Side-chain changes in a minibinder for dihydroneopterin triphosphate diphosphatase

The target is dihydroneopterin triphosphate diphosphatase from Pseudomonadota.

Target sequence: MNTSPLTPHPSFSYKRPESVLVVIYTRHGEVLRLRRRVPADFWQSVTGSLLDNETPRQAALREVREETGFLADHGLTDSGVVNRYPIHKAWRAKFAAGTMENVEHVFSWSLPAIDAVRLDPYEHTEYRWLPRDEAIAFASSRTDREAILKLVPEGVRGEG

Starting binder sequence: MLVWYTKAERKERIEEFLRDNNIPEEDATLKSFVEAMNDEKVQLKYIDPFLDTIEHIEPEYVEKIKVYDKKTGREVSLLEFIERLVEDYEAAQ

The two are predicted to dock like this:
């Protein structure tokens, strides 16, 4: 028999089929990359699913705070980019019946300069600030790479 | 039943997985996970946290990555591998 987690009885807490992706960058074009604890060969932007009763913006603020320690009320911009992708059969049991698609809301978070990051060590083990083009090459997923391409100015802040 | 873990629960399950399979944290790569999940006892025990771990990986990514499935002797997509693991898990219930 496959052992369940230590939780005594599974709650009926289905995963929300809505998530956020937050590209964090500086006015100099440096982009924050976060190294996942698992799998350790993945580098990403801030991401996470909405909790119950959250708007996408609320989730973006919470995830940024949790994963980087940044407190922003004015750095966060809804990019208007929404990524829709199917939920494959293997994962469907984790969602309410009839859920077929995940909706990912893409935000950006602009900082004036590189700042210290306070990682959640259970999520990420390392961070780096990389120039835009290196960050694009470094991104592990297509939607993250596309978000950097679209949202982070190429090489020259304030003049482009 | 496959369940959605909280953040704290997932961390605990992943730590157990790494310990049970002697995978140091710095080598907790997708390749290492797939290699360990090629053991039937490991897959039945850990399929739930494995799914939760890779759920944030874009669907195109899981469709394109090739992995070796020891049980079938074939190189398959990560998606095909995962689907077989889930099928085996459900059949074992």
């Amino acid at each position: 028999m496959n052992t369940s987690p230590l939780t005594p009885h599974p709650s009926f807490s289905y995963k929300r089929p809505e998530s956020v992706l937050v590209v964090i960058y500086t006015r100099h074009g440096e982009v924050l990359r976060l190294r996942r604890r698992v799998p350790a060969d993945f580098w990403q932007s801030v991401t996470g699913s909405l909790l119950d009763n959250e708007t996408p913006r609320q989730a973006a603020l919470r995830e940024v705070r949790e994963e980087t320690g940044f407190l922003a009320d004015h750095g966060l911009t809804d990019s208007g980019v929404v990524n829709r992708y199917p939920i494959h059969k293997a994962w469907r049991a984790k969602f309410a019946a009839g859920t077929m698609e995940n909706v990912e809301h893409v935000f950006s978070w602009s900082l004036p300069a590189i700042d210290a990051v306070r990682l959640d060590p259970y999520e990420h083990t390392e961070y780096r600030w990389l120039p835009r083009d290196e960050a694009i090459a470094f991104a592990s997923s297509r939607t993250d790479r596309e978000a950097i391409l679209k949202l982070v100015p190429e090489g020259v802040r304030g003049e482009g | 039943m496959l369940v959605w873990y909280t953040k704290a629960e997932r961390k605990e399950r992943i730590e157990e997985f790494l310990r049970d399979n002697n995978i140091p944290e710095e080598d907790a790569t997708l390749k290492s996970f797939v290699e360990a999940m090629n053991d039937e006892k490991v897959q039945l025990k850990y399929i739930d946290p494995f799914l939760d771990t890779i759920e944030h990986i874009e669907p195109e990514y899981v469709e394109k990555i090739k992995v070796y499935d020891k049980k079938t002797g074939r190189e398959v997509s990560l998606l095909e591998f995962i689907e077989r693991l889930v099928e085996d898990y459900e059949a074992a219930q």

Every structure and binding outcome here is a computed prediction, and none has been measured.

1. L51E alters a leucine in binder helix 3 that lies against the target's Trp91 and Lys94 and makes a backbone hydrogen bond to Trp91. The mutation likely makes a far looser binder than the starting design. The variant has no reliable pose, but a plausible reason is the cost of placing a charge against the tryptophan ring.

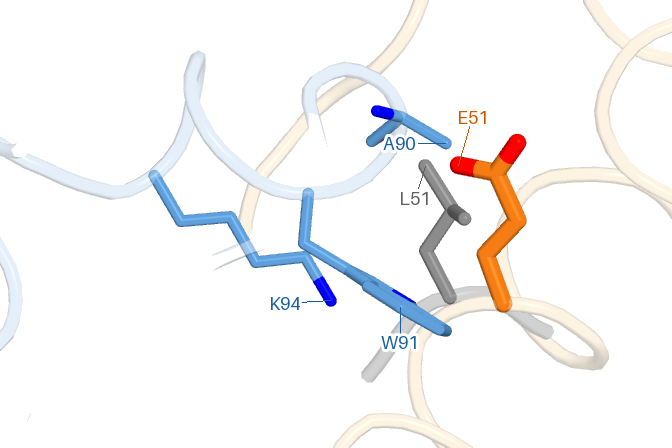
L51E near target Ala90, Trp91 and Lys94, with the old side chain gray, the new one orange and target residues blue. Dashes in these pictures mark polar contacts in a single prediction; the description keeps to bonds found in a majority of the models.

2. L51G removes the same side chain from its place against target Trp91 and Lys94. The predicted verdict, against the starting design, is a large loss. Again no dependable pose emerges. Glycine and glutamate both give up leucine's nonpolar surface, which suggests that this packing matters. Glycine may also loosen the helix.

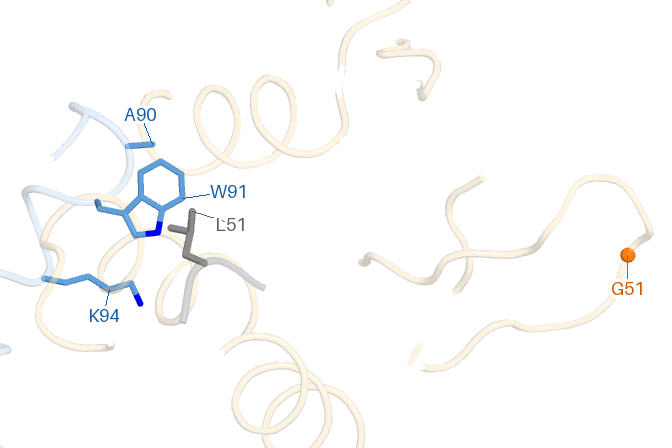
L51G laid onto the earlier pose, near target Ala90, Trp91 and Lys94.

3. K11R+L51F changes that leucine together with binder Lys11, which forms a salt bridge with target Asp120 and rests on Tyr122. Predicted affinity goes down from that of the starting design. Arg11 keeps the Tyr122 contact but loses the bridge, and Phe51 meets target Ala90 in place of Trp91 and Lys94. The ring may fit less well than leucine, although either mutation could be responsible.

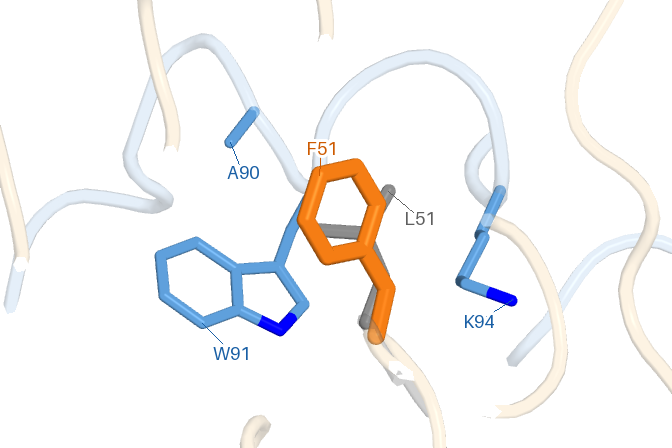
L51F with target Ala90, Trp91 and Lys94.

4. E25L replaces a binder loop glutamate that lies against target Arg37 and forms a salt bridge with it. After E25L, the modelled affinity is higher, and this becomes the best design so far. Leu25 contacts target Arg37 and Tyr122 and makes a backbone hydrogen bond to Arg37. The pose shifts, bringing binder Trp4 onto target Ser49 and binder Thr6 onto target Leu51. Nonpolar packing here seems to be worth more than the lost ion pair.

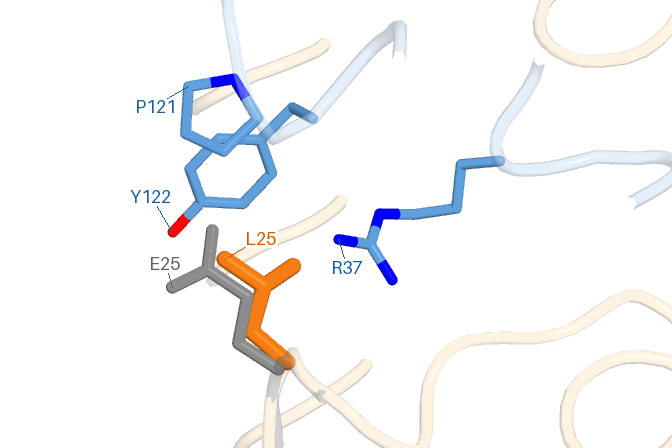
E25L with target Arg37, Pro121 and Tyr122, the old binder laid onto the new pose.

5. L25Y+E55W changes the new leucine and binder Glu55, a loop residue that pairs with target Lys15 and makes a backbone hydrogen bond to Arg36. Compared with the best design so far, the variant ranks lower for predicted binding. Tyr25 retains only the packing on Arg37, while Trp55 touches target Lys15, Ile87, Trp91, Phe95 and Asn102. This broad contact apparently fails to repay the lost polar bonds and Tyr122 packing.

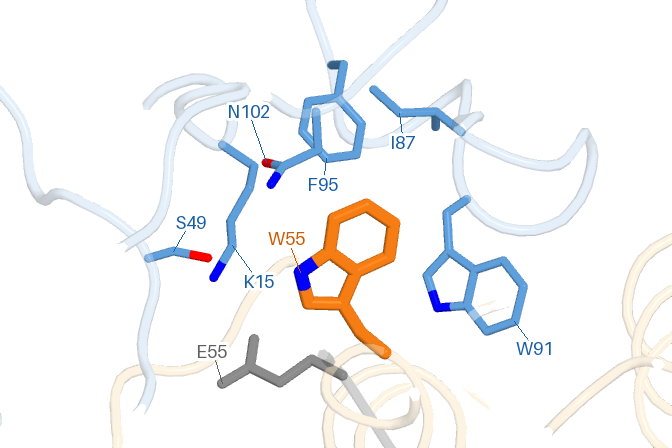
E55W among target Lys15, Ser49, Ile87, Trp91, Phe95 and Asn102.

6. D52W+I54K alters binder helix 3, where Asp52 forms a salt bridge with target Lys94 and Ile54 sits against target Val38 and Trp91. This variant is expected to bind far more loosely than the best design so far. It cannot be placed on the target with confidence. Removing an ion pair and putting a charge into a nonpolar contact could both contribute.

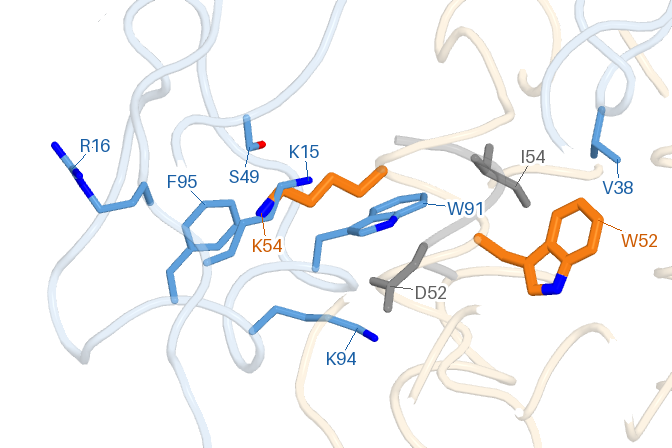
D52W+I54K laid onto the earlier pose, near target residues including Val38, Trp91 and Lys94.

7. L51F+I54K changes two binder residues that touch target Trp91, with Leu51 also reaching Lys94 and Ile54 reaching Val38. The pair likely makes a much looser binder than the best design so far, and its pose is uncertain. Lys54 is shared with the preceding step and is a reasonable suspect, but it is never tested alone.

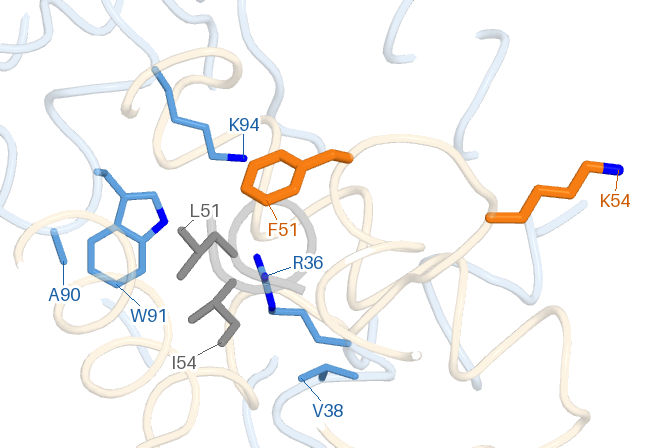
L51F+I54K laid onto the earlier pose, near target Arg36, Val38, Ala90, Trp91 and Lys94.

8. L30K replaces a leucine in binder helix 2 that rests on target Val38 and Pro39. The computed verdict is a large loss against the best design so far. Lys30 finds no lasting partner, and binder Trp4 and Thr6 lose their contacts with target Ser49 and Leu51. Valine and proline offer a charge no compensation, so the leucine probably serves as a hydrophobic anchor.

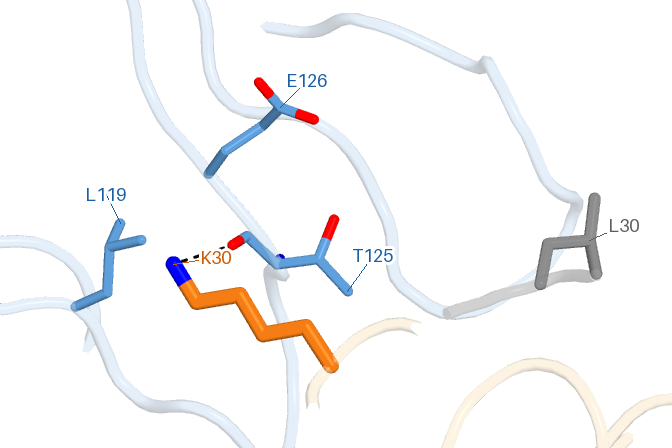
L30K with target Leu119, Thr125 and Glu126, the old binder laid onto the new pose.

9. L25K+Y61L changes binder Leu25, which lies on target Arg37 and Tyr122, and binder Tyr61 in helix 4, which touches target Phe42 and Ser140 and hydrogen-bonds to the Ser140 backbone. Predicted affinity falls far below that of the best design so far. Lys25 only grazes target Ala40, and Leu61 scarcely reaches Ser140. Repulsion between lysine and Arg37 is one possible cause, and loss of the tyrosine's contacts is another.

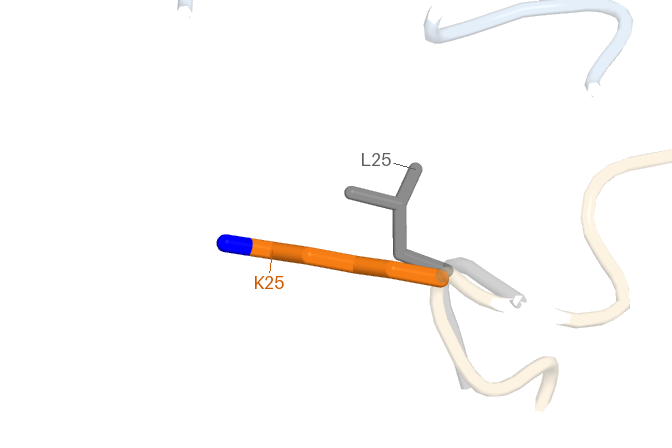
L25K, the old binder laid onto the new pose, with no target residue near enough to draw.

10. A28F+V62L changes binder Ala28, a loop residue with a backbone hydrogen bond to target Arg37, and Val62 in helix 4, which has no persistent target contact. After these mutations, the predicted affinity is higher, and both join E25L in the best design so far. Phe28 lies against target Arg37 and Val38, while Leu62 just brushes Trp91. The ring plausibly covers loop surface that alanine cannot reach, though its contribution is not isolated.

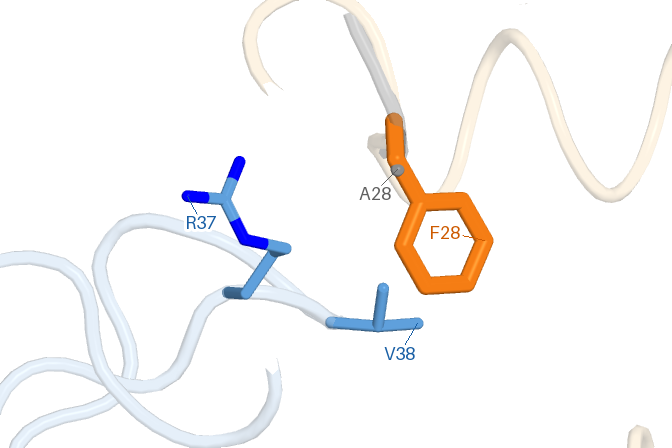
A28F with target Arg37 and Val38.

11. V42T+I54F alters binder helix 3, where Val42 makes no regular target contact and Ile54 now only skims target Arg36, Val38 and Trp91. Set against the best design so far, the variant ranks higher for predicted binding, and both mutations are carried forward. Phe54 settles on target Val38 and Pro39, binder Leu62 now rests on Trp91, and Thr42 remains without a partner. An aromatic ring may suit this nonpolar patch in a way that lysine does not, but an indirect effect of Thr42 is also possible.

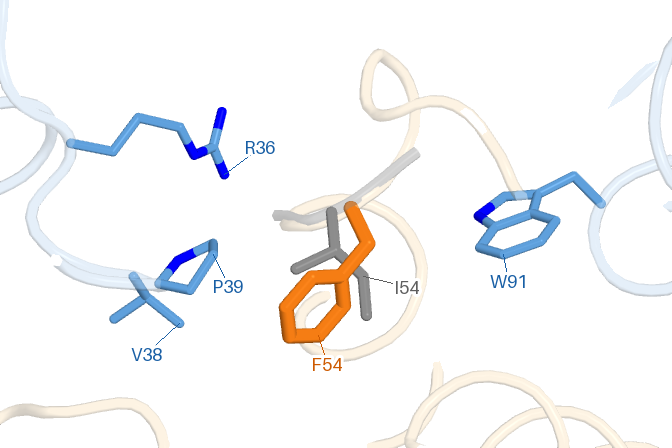
I54F with target Arg36, Val38, Pro39 and Trp91.

12. K11F+F28W changes binder Lys11 in helix 1, which pairs with target Asp120 and touches Tyr122, and binder Phe28, which covers target Arg37 and Val38. The variant is expected to bind about as tightly as the best design so far and is not retained. Phe11 lies against target Asp120, Tyr122 and Glu123, and Trp28 keeps the partners of Phe28. The added packing may offset the lost salt bridge.

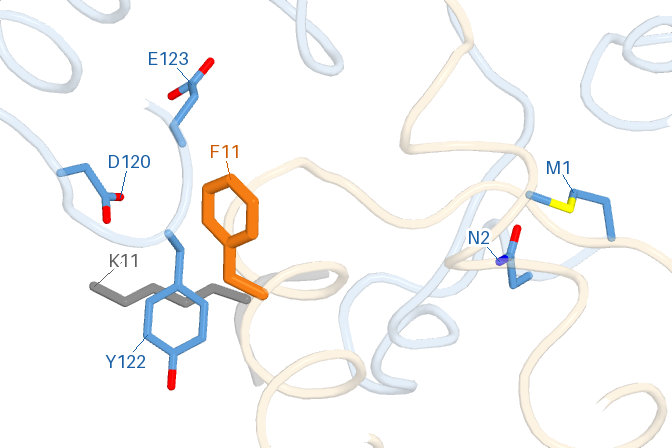
K11F with target residues including Asp120, Tyr122 and Glu123.

13. L62I+I82F changes residues in binder helices 4 and 5 that both lean on target Trp91. It likely leaves binding neither much tighter nor much looser, so the best design so far stands. Both replacements still touch Trp91, suggesting that these positions accept more than one nonpolar shape.

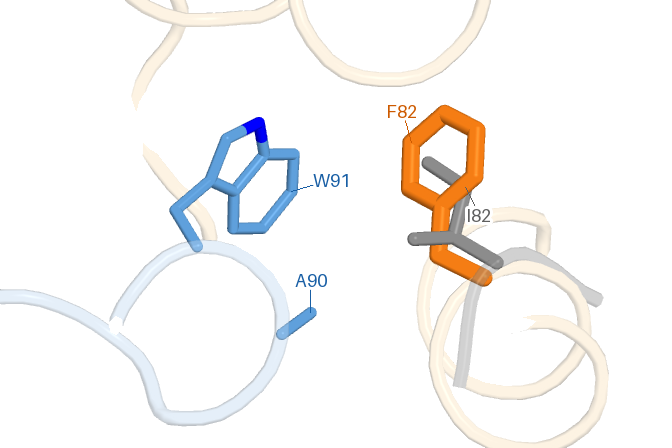
I82F with target Ala90 and Trp91.

14. V3K+M37L changes binder Val3, a loop residue with a backbone hydrogen bond to target Lys94, and Met37 in helix 2, which has no stable target contact. The predicted verdict is roughly neutral, and the best design so far is unchanged. Lys3 keeps the hydrogen bond, and Leu37 gains no partner. A bond made through the backbone probably depends little on the side chain.

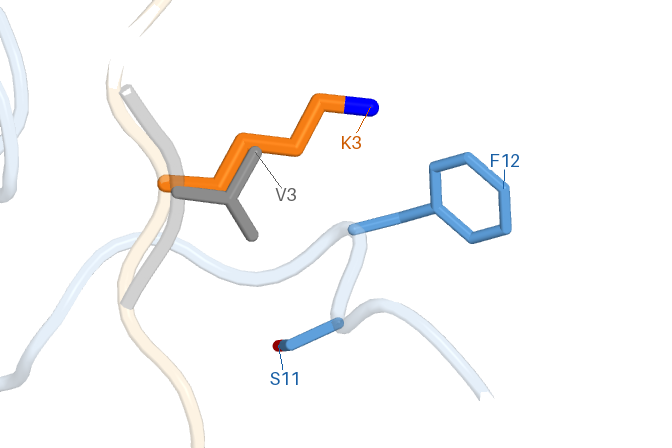
V3K with target Ser11 and Phe12.

15. A8E+D20E changes two residues of binder helix 1, neither in sustained contact with the target. Predicted affinity stays about level with the best design so far, and the pair is not kept. Neither glutamate engages the target, which probably explains the result.

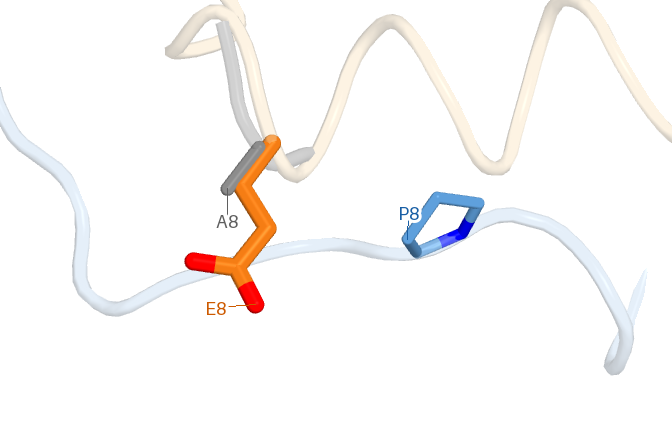
A8E with target Pro8.

The best design overall is that of step 11, carrying E25L+A28F+V42T+I54F+V62L. It ranks far above the starting design for predicted binding, and its interface is modelled with confidence.

Final binder sequence: MLVWYTKAERKERIEEFLRDNNIPLEDFTLKSFVEAMNDEKTQLKYIDPFLDTFEHIEPEYLEKIKVYDKKTGREVSLLEFIERLVEDYEAAQ

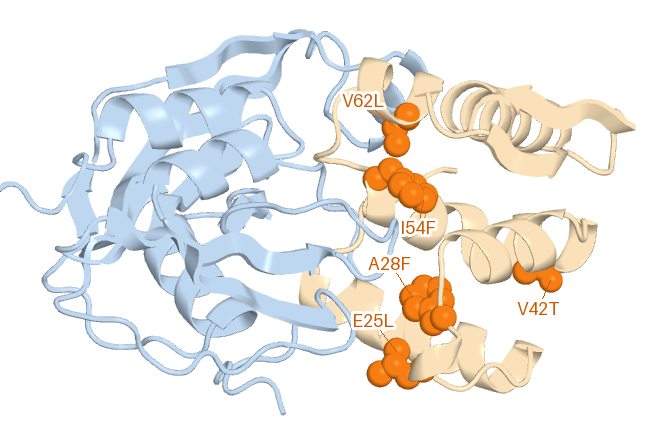
The final complex, with the target pale blue, the binder pale orange and side chains that differ from the start as orange spheres.

The predictions favor nonpolar cover for the target loop from Arg37 to Pro39. The binder supplies it with leucine at 25, which also reaches target Tyr122, leucine at 30, and aromatic rings at 28 and 54. Single mutations support the two leucines, whereas each ring is tested only alongside another change. Around target Trp91 and Lys94, the predictions favor leucine at binder position 51 and accept varied nonpolar side chains at 62 and 82.

The preferred model also keeps binder Tyr61 on target Phe42, along with salt bridges from binder Lys11, Asp52 and Glu55 to target Asp120, Lys94 and Lys15 respectively, though none of these is tested alone. The clearest choices to avoid are lysine at binder position 30 and glutamate or glycine at 51. Paired mutations also cast doubt on lysine at 25 or 54 and on aromatic rings at 25, 51, 52 or 55, so added bulk appears useful only where the target has a matching surface and room to receive it.